The target is a DUF2087 domain-containing protein from Spirochaetota.

Target sequence: MTFMENVENLKTIVNSDGIIIRWPKKKEEKRAVLEYLITKFEKGCKYSELEVNLIIKKWHSFGDHSLLRRELYDAFLMDRSPDCSEYWVHETE

Starting nanobody, numbered sequentially like the target: QVQLQESGGGLVQAGGSLRLSCAASGNTSSLGFMGWYRQAPGKEREFVAAITKRGLTVYADSVKGRFTISRDNAKNTVYLQMNSLKPEDTAVYYCASSAQKYWGQGTQVTVSS

Predicted complex (target, then binder):
């Protein structure tokens, strides 16, 4: 099942404008949201934490970009430097 | 090594418009996320707008609907169209690149009432 199919199955979580409107409780729904969110970042680019937060703020409405940033990292979708000065899309998968 | 040069600032009456440009030169192949920040006297530098290489845009709430960021990848140039300007928009506007590694020297925008 692709991330686009997962997004369509989560219409109560991602609205018609593509905005994530809540953080779901179920593990599989959390993964689907994160798989959708990572598509907003360009592979091969480096981002500061501020830049990551700016993109996350555009695509969700519940005011918790720090949660979503941590979840992207913990899910191995986004990597970061040890001092957190740079972030990038995880490129092995 | 990348150099960023802003232009297009000036004095404008409230309600007016300005278009800022940020030209990038040097090793520009890695420039993805580019944006504008501003700093008014006595205030901290604040985010205004940014654009990715694919054209995804992000705006500060204070400028949504009034400012439009765009880019021309062939020219390595990013533009900020500022409409419906207010005295509160008065600031030095800085262009910045990915991870805020490179900054321009700034261009003054002054909006008179």
């Amino acid at each position: 099942m692709t991330f686009m199919e997962n997004v369509e199955n989560l219409k109560t979580i991602v609205n018609s404008d593509g905005i994530i409107i809540r953080w779901p409780k179920k593990k599989e729904e959390k993964r689907a949201v994160l798989e959708y969110l990572i598509t907003k970042f360009e592979k091969g680019c480096k981002y500061s934490e501020l830049e990551v937060n700016l993109i996350i703020k555009k695509w969700h409405s519940f005011g918790d970009h720090s949660l979503l940033r941590r979840e992207l990292y913990d899910a191995f979708l986004m990597d970061r430097s040890p001092d957190c000065s740079e972030y990038w899309v995880h490129e092995t998968e | 090594q990348v150099q960023l040069q802003e232009s297009g600032g000036g004095l404008v009456q409230a309600g007016g418009s300005l278009r800022l440009s940020c030209a990038a030169s040097g090793n520009t192949s890695s420039l993805g996320f580019m944006g504008w920040y501003r700093q008014a006297p006595g205030k901290e530098r604040e985010f205004v707008a940014a654009i990715t290489k694919r054209g995804l845009t992000v705006y500060a709430d204070s400028v949504k609907g009034r400012f439009t960021i765009s880019r021309d990848n062939a020219k390595n140039t990013v533009y900020l169209q500022m409409n419906s300007l207010k005295p509160e928009d008065t600031a030095v506007y800085y262009c910045a690149s990915s991870a805020q590694k490179y900054w321009g020297q700034g261009t003054q925008v002054t909006v008179s009432s």

All structures and outcomes described here are model-based predictions, and none has been tested experimentally.

In a word, the predicted effect of L56W, in the binder's CDR2, is neutral. The leucine lies against target K58 and W59, and the larger tryptophan keeps both while reaching K40. Binder F33 and K53 gain contacts with target L54 and E42, respectively, but binder T52 loses its hydrogen bond to E42. These changes may offset one another, and the starting design remains the parent.

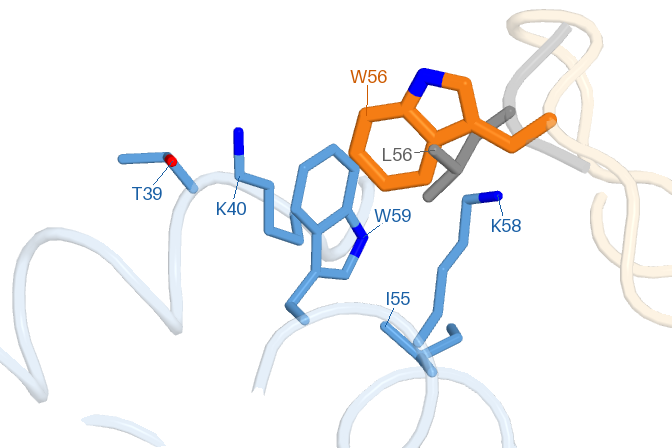
L56W near target K40, K58 and W59, with the old side chain in gray, the new one in orange and target residues in blue. These views use one predicted model apiece and draw its polar contacts as dashes; the text counts only contacts that most of the models share.

The L56Y mutant is predicted to associate with the target about as readily as the parent. Tyrosine trades the contacts with target K58 and W59 for one with K40. This position seems to accommodate an aromatic ring without profiting from it, and leucine stays.

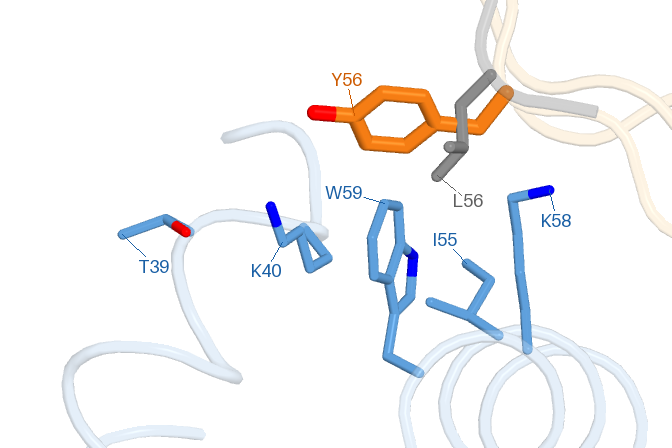
L56Y near target K40, K58 and W59.

Together, R54S, S98R and A99L are expected to make the binder looser. In the parent, CDR2 residue R54 forms a salt bridge with target E42 and hydrogen bonds to E42 and the T39 backbone. In CDR3, S98 only grazes target K46 and E51, while A99 rests on S48 and bonds through its backbone to E51. The mutant cannot be placed reliably on the target, so the lost charge cannot be separated from the added CDR3 bulk, and all three substitutions are dropped.

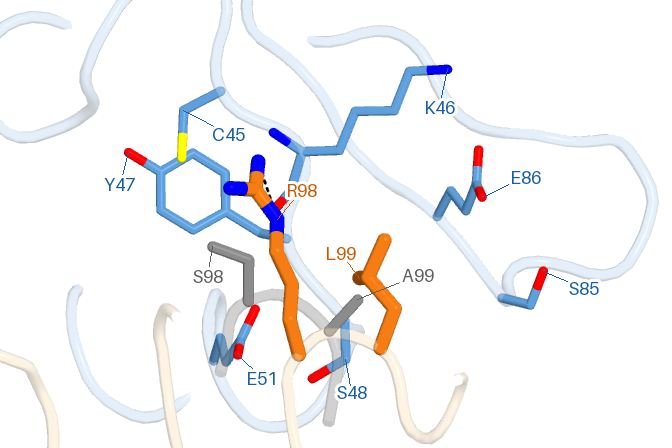
A99L and S98R near target K46, Y47, S48 and E51.

For G32S, F33P and R54I combined, the prediction is worse binding. In CDR1 of the parent, G32 just brushes target C45, and F33 lies against Y47, E51 and I55. Proline removes that aromatic ring and constrains the backbone, while isoleucine cannot reproduce the salt bridge to target E42. Either could matter, but no dependable complex emerges to tell them apart, and the parent is retained.

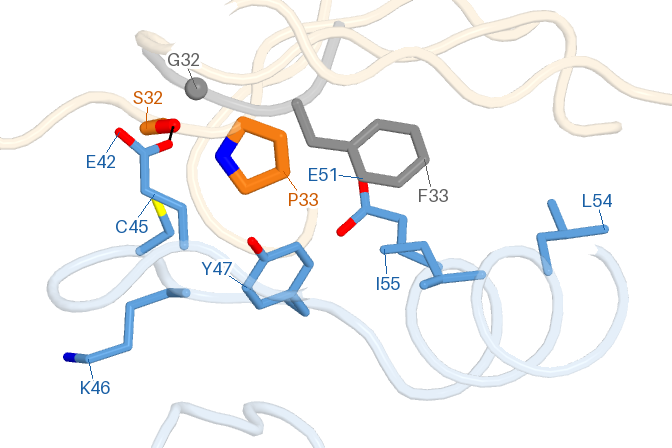
F33P and G32S near target C45, Y47, E51 and I55.

The S98G mutant is predicted to associate more readily than the parent. The serine has only marginal contact with target K46 and E51, and glycine makes no persistent contact, so the benefit is probably indirect. Binder A99 now meets target K46, though it gives up its backbone hydrogen bond to E51, and binder Q100 settles against S48. Glycine's conformational freedom may let CDR3 seat itself better. This mutant becomes the parent.

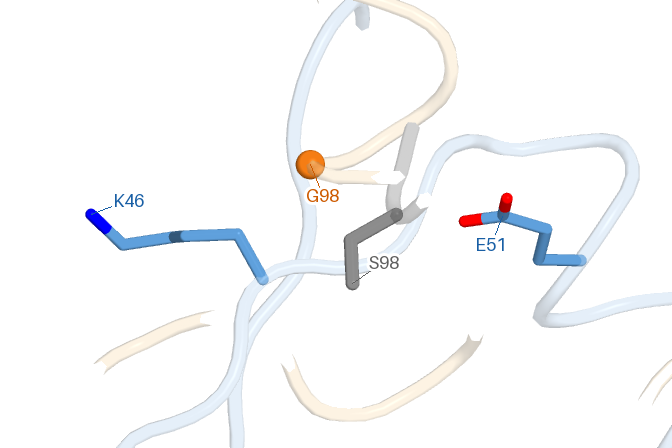
S98G near target K46 and E51.

L56M is expected to yield a tighter binder. Methionine preserves the contacts with target K58 and W59 and adds I55. Its flexible, unbranched chain plausibly follows this nonpolar surface more closely than leucine, tryptophan or tyrosine, none of which engages I55. The substitution is carried forward.

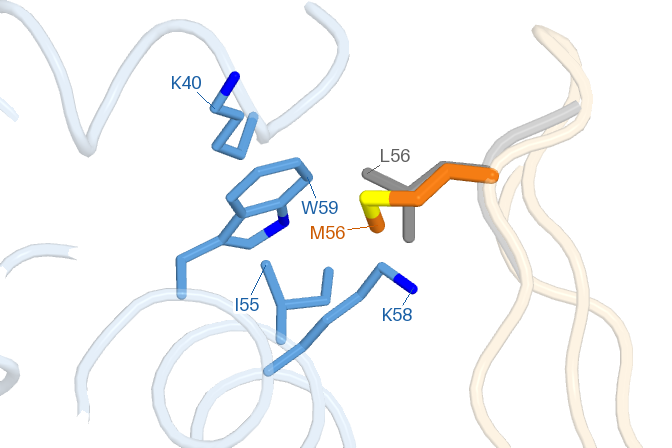
L56M near target I55, K58 and W59.

The predicted effect of R54G is essentially neutral. Removing the arginine side chain eliminates the salt bridge and packing with target E42, along with the hydrogen bond to the T39 backbone, yet the binder's backbone hydrogen bond to E42 survives. Exposed salt bridges often contribute little because water competes for both charges, which may be the case here. The parent is unchanged.

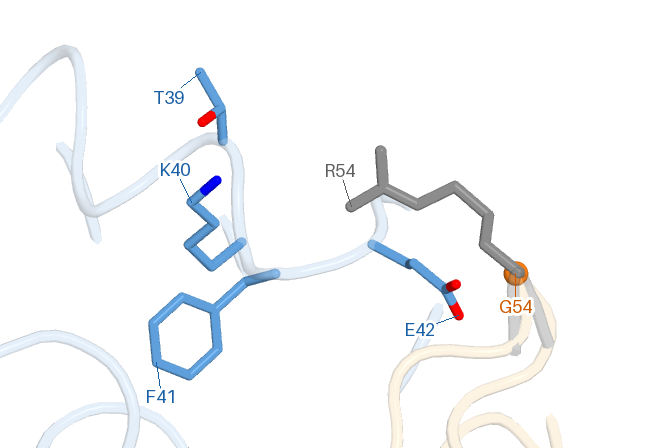
R54G near target T39 and E42.

The A99W mutant is predicted to associate far less readily than the parent, whose alanine fits against target K46, Y47 and S48. Tryptophan keeps the first two contacts and makes a backbone hydrogen bond to E51, but it leaves S48, and binder Q100 also loses its hydrogen bond to that serine. The bulky ring probably displaces CDR3 from a site suited to a small residue. Alanine is kept.

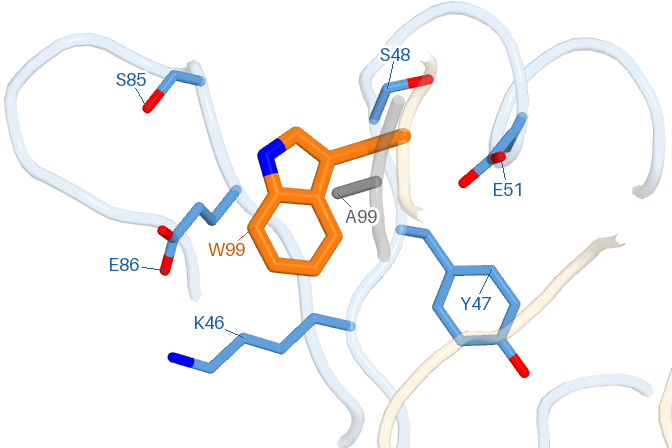
A99W near target K46, Y47, S48 and E51.

K53R, R54G and V58I together are expected to tighten binding. Binder positions 53 and 54 both keep their backbone hydrogen bonds to target E42, while the R54 side-chain interactions disappear as before. Isoleucine, one carbon larger than valine, extends the contact at binder position 58 from target L54 to I55 as well. Because R54G alone is neutral, better nonpolar packing is an attractive explanation, although neither V58I nor K53R is tested separately. All three pass into the new parent.

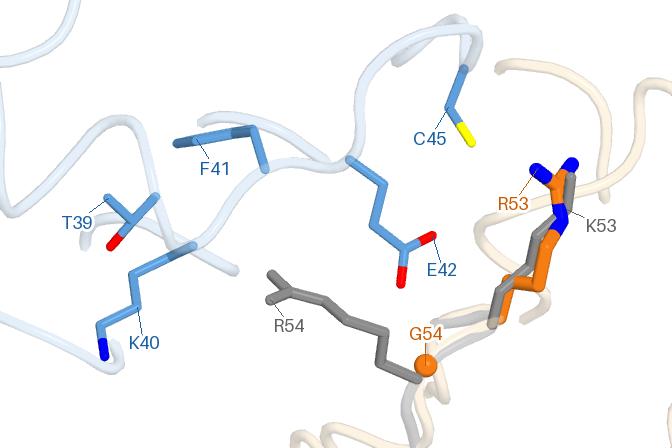
R54G and K53R near target T39, E42 and C45.

The prediction for F33Y is much worse binding. Tyrosine touches the same target residues as phenylalanine, Y47, E51 and I55, so the contacts do not explain the loss. The added hydroxyl may crowd a close-fitting site or become buried without a good hydrogen-bonding partner. Phenylalanine stays.

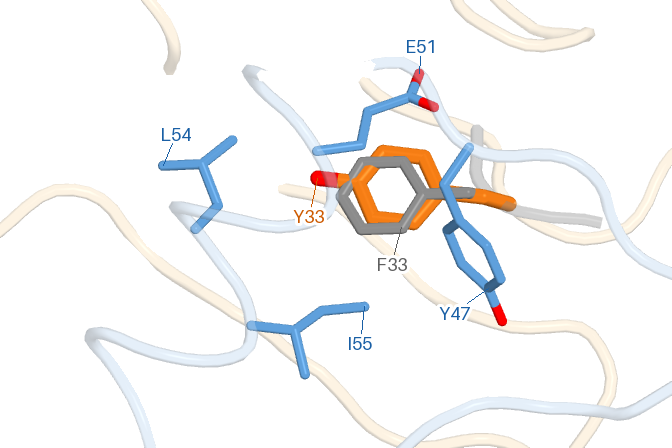
F33Y near target Y47, E51 and I55.

The T52F mutant is predicted to associate much less readily than the parent. The threonine in CDR2 hydrogen bonds to target E42, whereas phenylalanine can only press against E42, Y47 and I55. The broader contact apparently fails to compensate for placing a large nonpolar ring beside a carboxylate and removing its partner. The substitution is discarded.

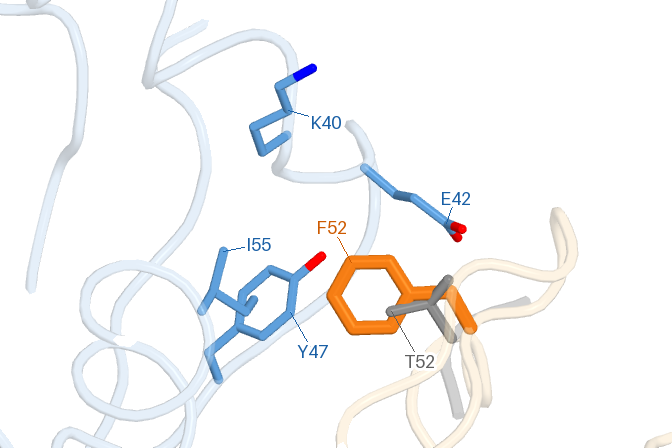
T52F near target E42, Y47 and I55.

S30G, F33Y and A99G jointly give a far looser binder in the model, with no well-defined position on the target. In the parent, S30 in CDR1 makes no lasting contact, F33 covers target Y47, E51 and I55, and A99 meets K46, Y47 and S48. F33Y is very unfavorable alone and could account for the result, leaving the effects of the two glycines unknown. None of the three is kept.

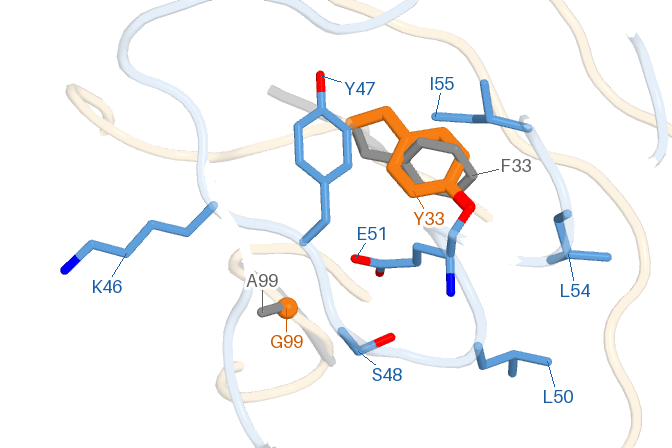
A99G and F33Y near target K46, Y47, S48, E51 and I55.

For T57Y, in CDR2, the predicted outcome is worse. Both residues hydrogen bond to target K58 through the backbone, so the contacts offer no explanation. Threonine's branched side chain favors an extended backbone and may help to hold this stretch of the binder in shape. The parent stands.

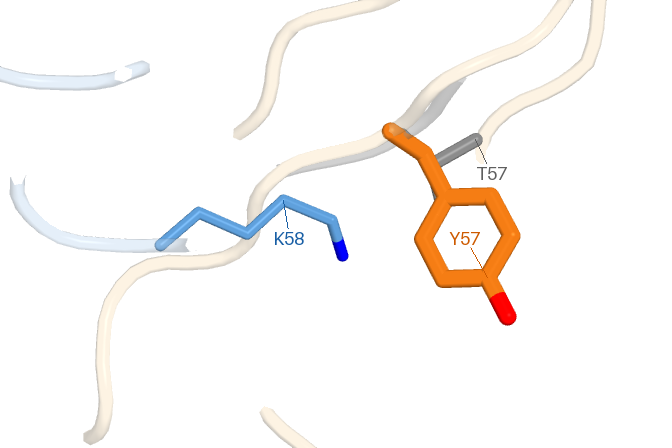
T57Y near target K58.

The F33V mutant is predicted to associate less readily than the parent. Valine still touches target Y47 and E51 but no longer reaches I55, and the surrounding loops rearrange. Binder S30 and G32 gain backbone hydrogen bonds to the backbone of target K46, and binder R53 meets C45. However, binder T52 and R53 lose their hydrogen bonds to target E42, and binder A99 leaves Y47. Together with F33Y, this suggests a site that needs a full ring but tolerates no hydroxyl on it, and F33 is retained.

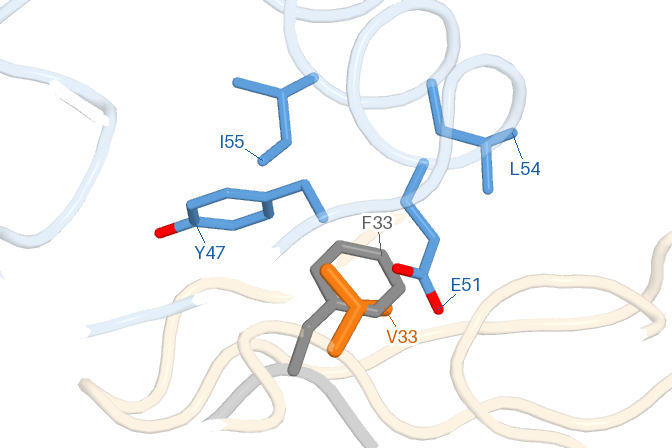
F33V near target Y47, E51 and I55.

T57E is expected to loosen binding. The backbone hydrogen bond to target K58 persists, and the glutamate forms no salt bridge with that lysine. Binder M56 gains contact with target K40, while binder Q100 loses both its hydrogen bond and its packing with S48. As with tyrosine, the cost may arise from giving up threonine's influence on the backbone, so T57 stays.

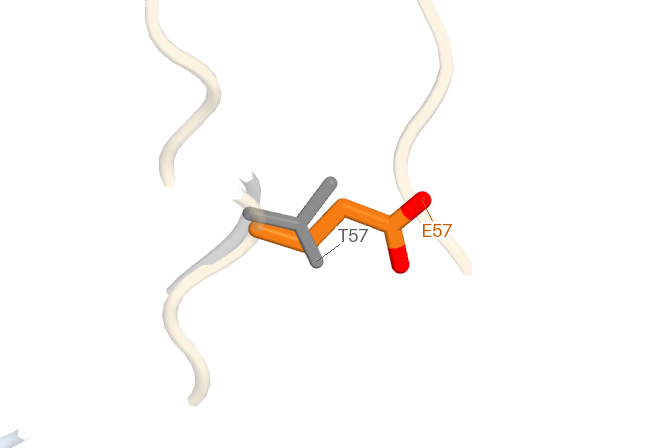
T57E, with no target residue close enough to be drawn.

Taken together, F33G, G54H and A99V give a far worse prediction, and the mutant has no reliable binding mode. Glycine removes the ring that covers target Y47, E51 and I55, histidine adds a side chain where the backbone bonds to E42, and valine enlarges the residue beside K46, Y47 and S48. Earlier mutants make binder positions 33 and 99 the likelier causes, but no substitution is isolated here. The parent is kept.

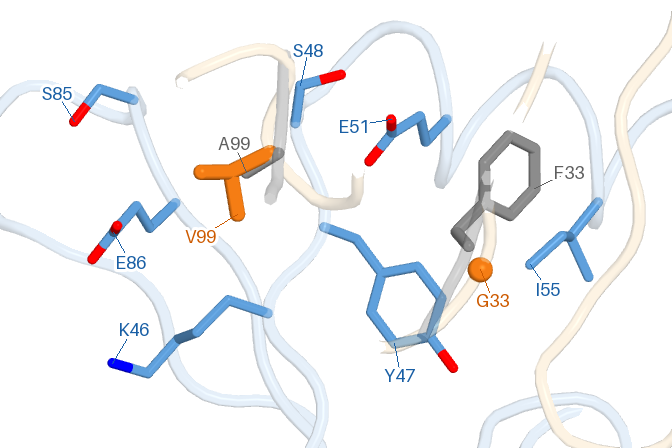
A99V and F33G, with the mutant laid onto the parent's pose, near target K46, Y47, S48, E51 and I55.

The mutant carrying F33Y, T52F and T57Q is predicted to associate far less readily than the parent. Binder Y33 retains only target E51, while F52 lies against Y47 and I55 instead of bonding to E42, as though the two rings compete for one surface. Binder Q57 preserves the backbone bond to target K58, and Q100 loses its packing on S48. Both aromatic substitutions are very unfavorable singly, so little can be inferred about T57Q, and the set is rejected.

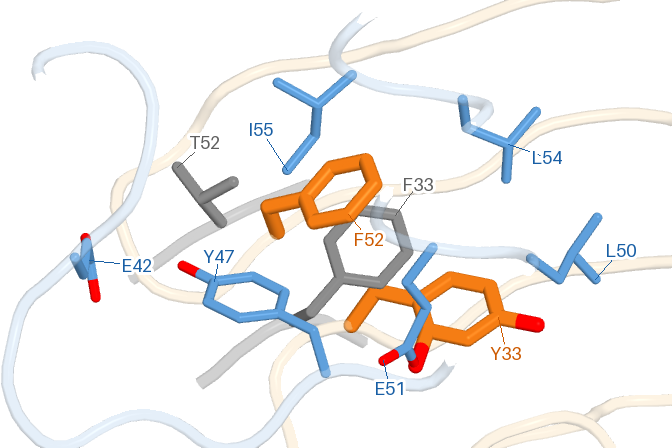
F33Y and T52F near target E42, Y47, E51 and I55.

F33Y, T57Q and A99G together are expected to make a much looser binder. They alter the ring over target Y47, E51 and I55, change the residue whose backbone bonds to K58, and remove the methyl group beside K46, Y47 and S48. No trustworthy complex is obtained, so the fate of these contacts is unknown. F33Y could again be sufficient, and the parent is unchanged.

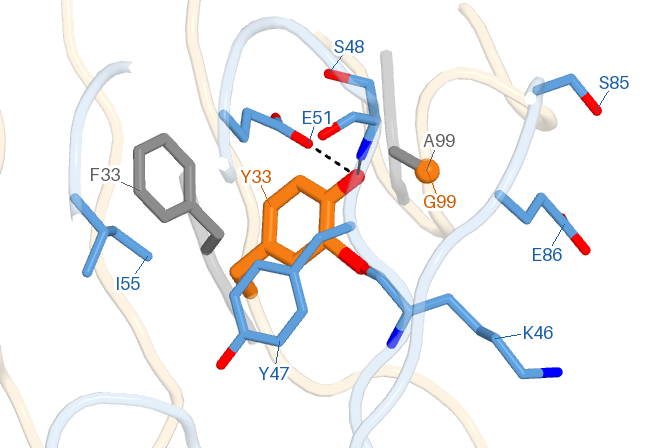
A99G and F33Y near target K46, Y47, S48, E51 and I55.

The best design overall carries K53R, R54G, L56M, V58I and S98G. It is predicted to bind far better than the starting nanobody, and its interface is modelled with confidence.

Final sequence: QVQLQESGGGLVQAGGSLRLSCAASGNTSSLGFMGWYRQAPGKEREFVAAITRGGMTIYADSVKGRFTISRDNAKNTVYLQMNSLKPEDTAVYYCASGAQKYWGQGTQVTVSS

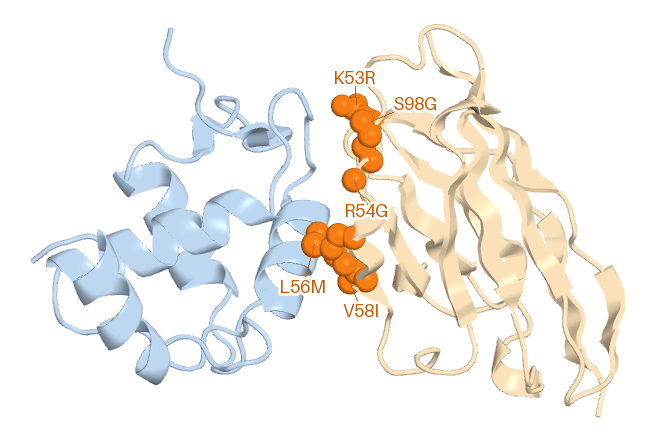
The whole final complex, with the target in pale blue, the binder in pale orange and the side chains that differ from the start as orange spheres.

The predictions favor a binder that covers the target's helical surface with closely fitted nonpolar side chains. Phenylalanine at binder position 33 lies over target Y47, E51 and I55, and flexible methionine at 56 spans I55, K58 and W59. Isoleucine at 58, introduced only in combination, meets target L54 and I55. The binder's framework residues Y37 and F47, never varied, cover target L50 and L54.

Around this patch, the predictions favor compact residues and hydrogen bonds. Target E42 is held by the binder's T52 and the backbone at 53 and 54, with no need for the R54 salt bridge. Threonine is preferred at binder position 57, whose backbone bonds to target K58. In CDR3, glycine at 98 and alanine at 99 appear to let the loop sit close against target K46, Y47 and S48, with binder Q100 bonding to S48. The changes to avoid are adding a hydroxyl to F33 or shrinking it, placing a bulky ring at 52 or 99, and replacing T57 with tyrosine or glutamate.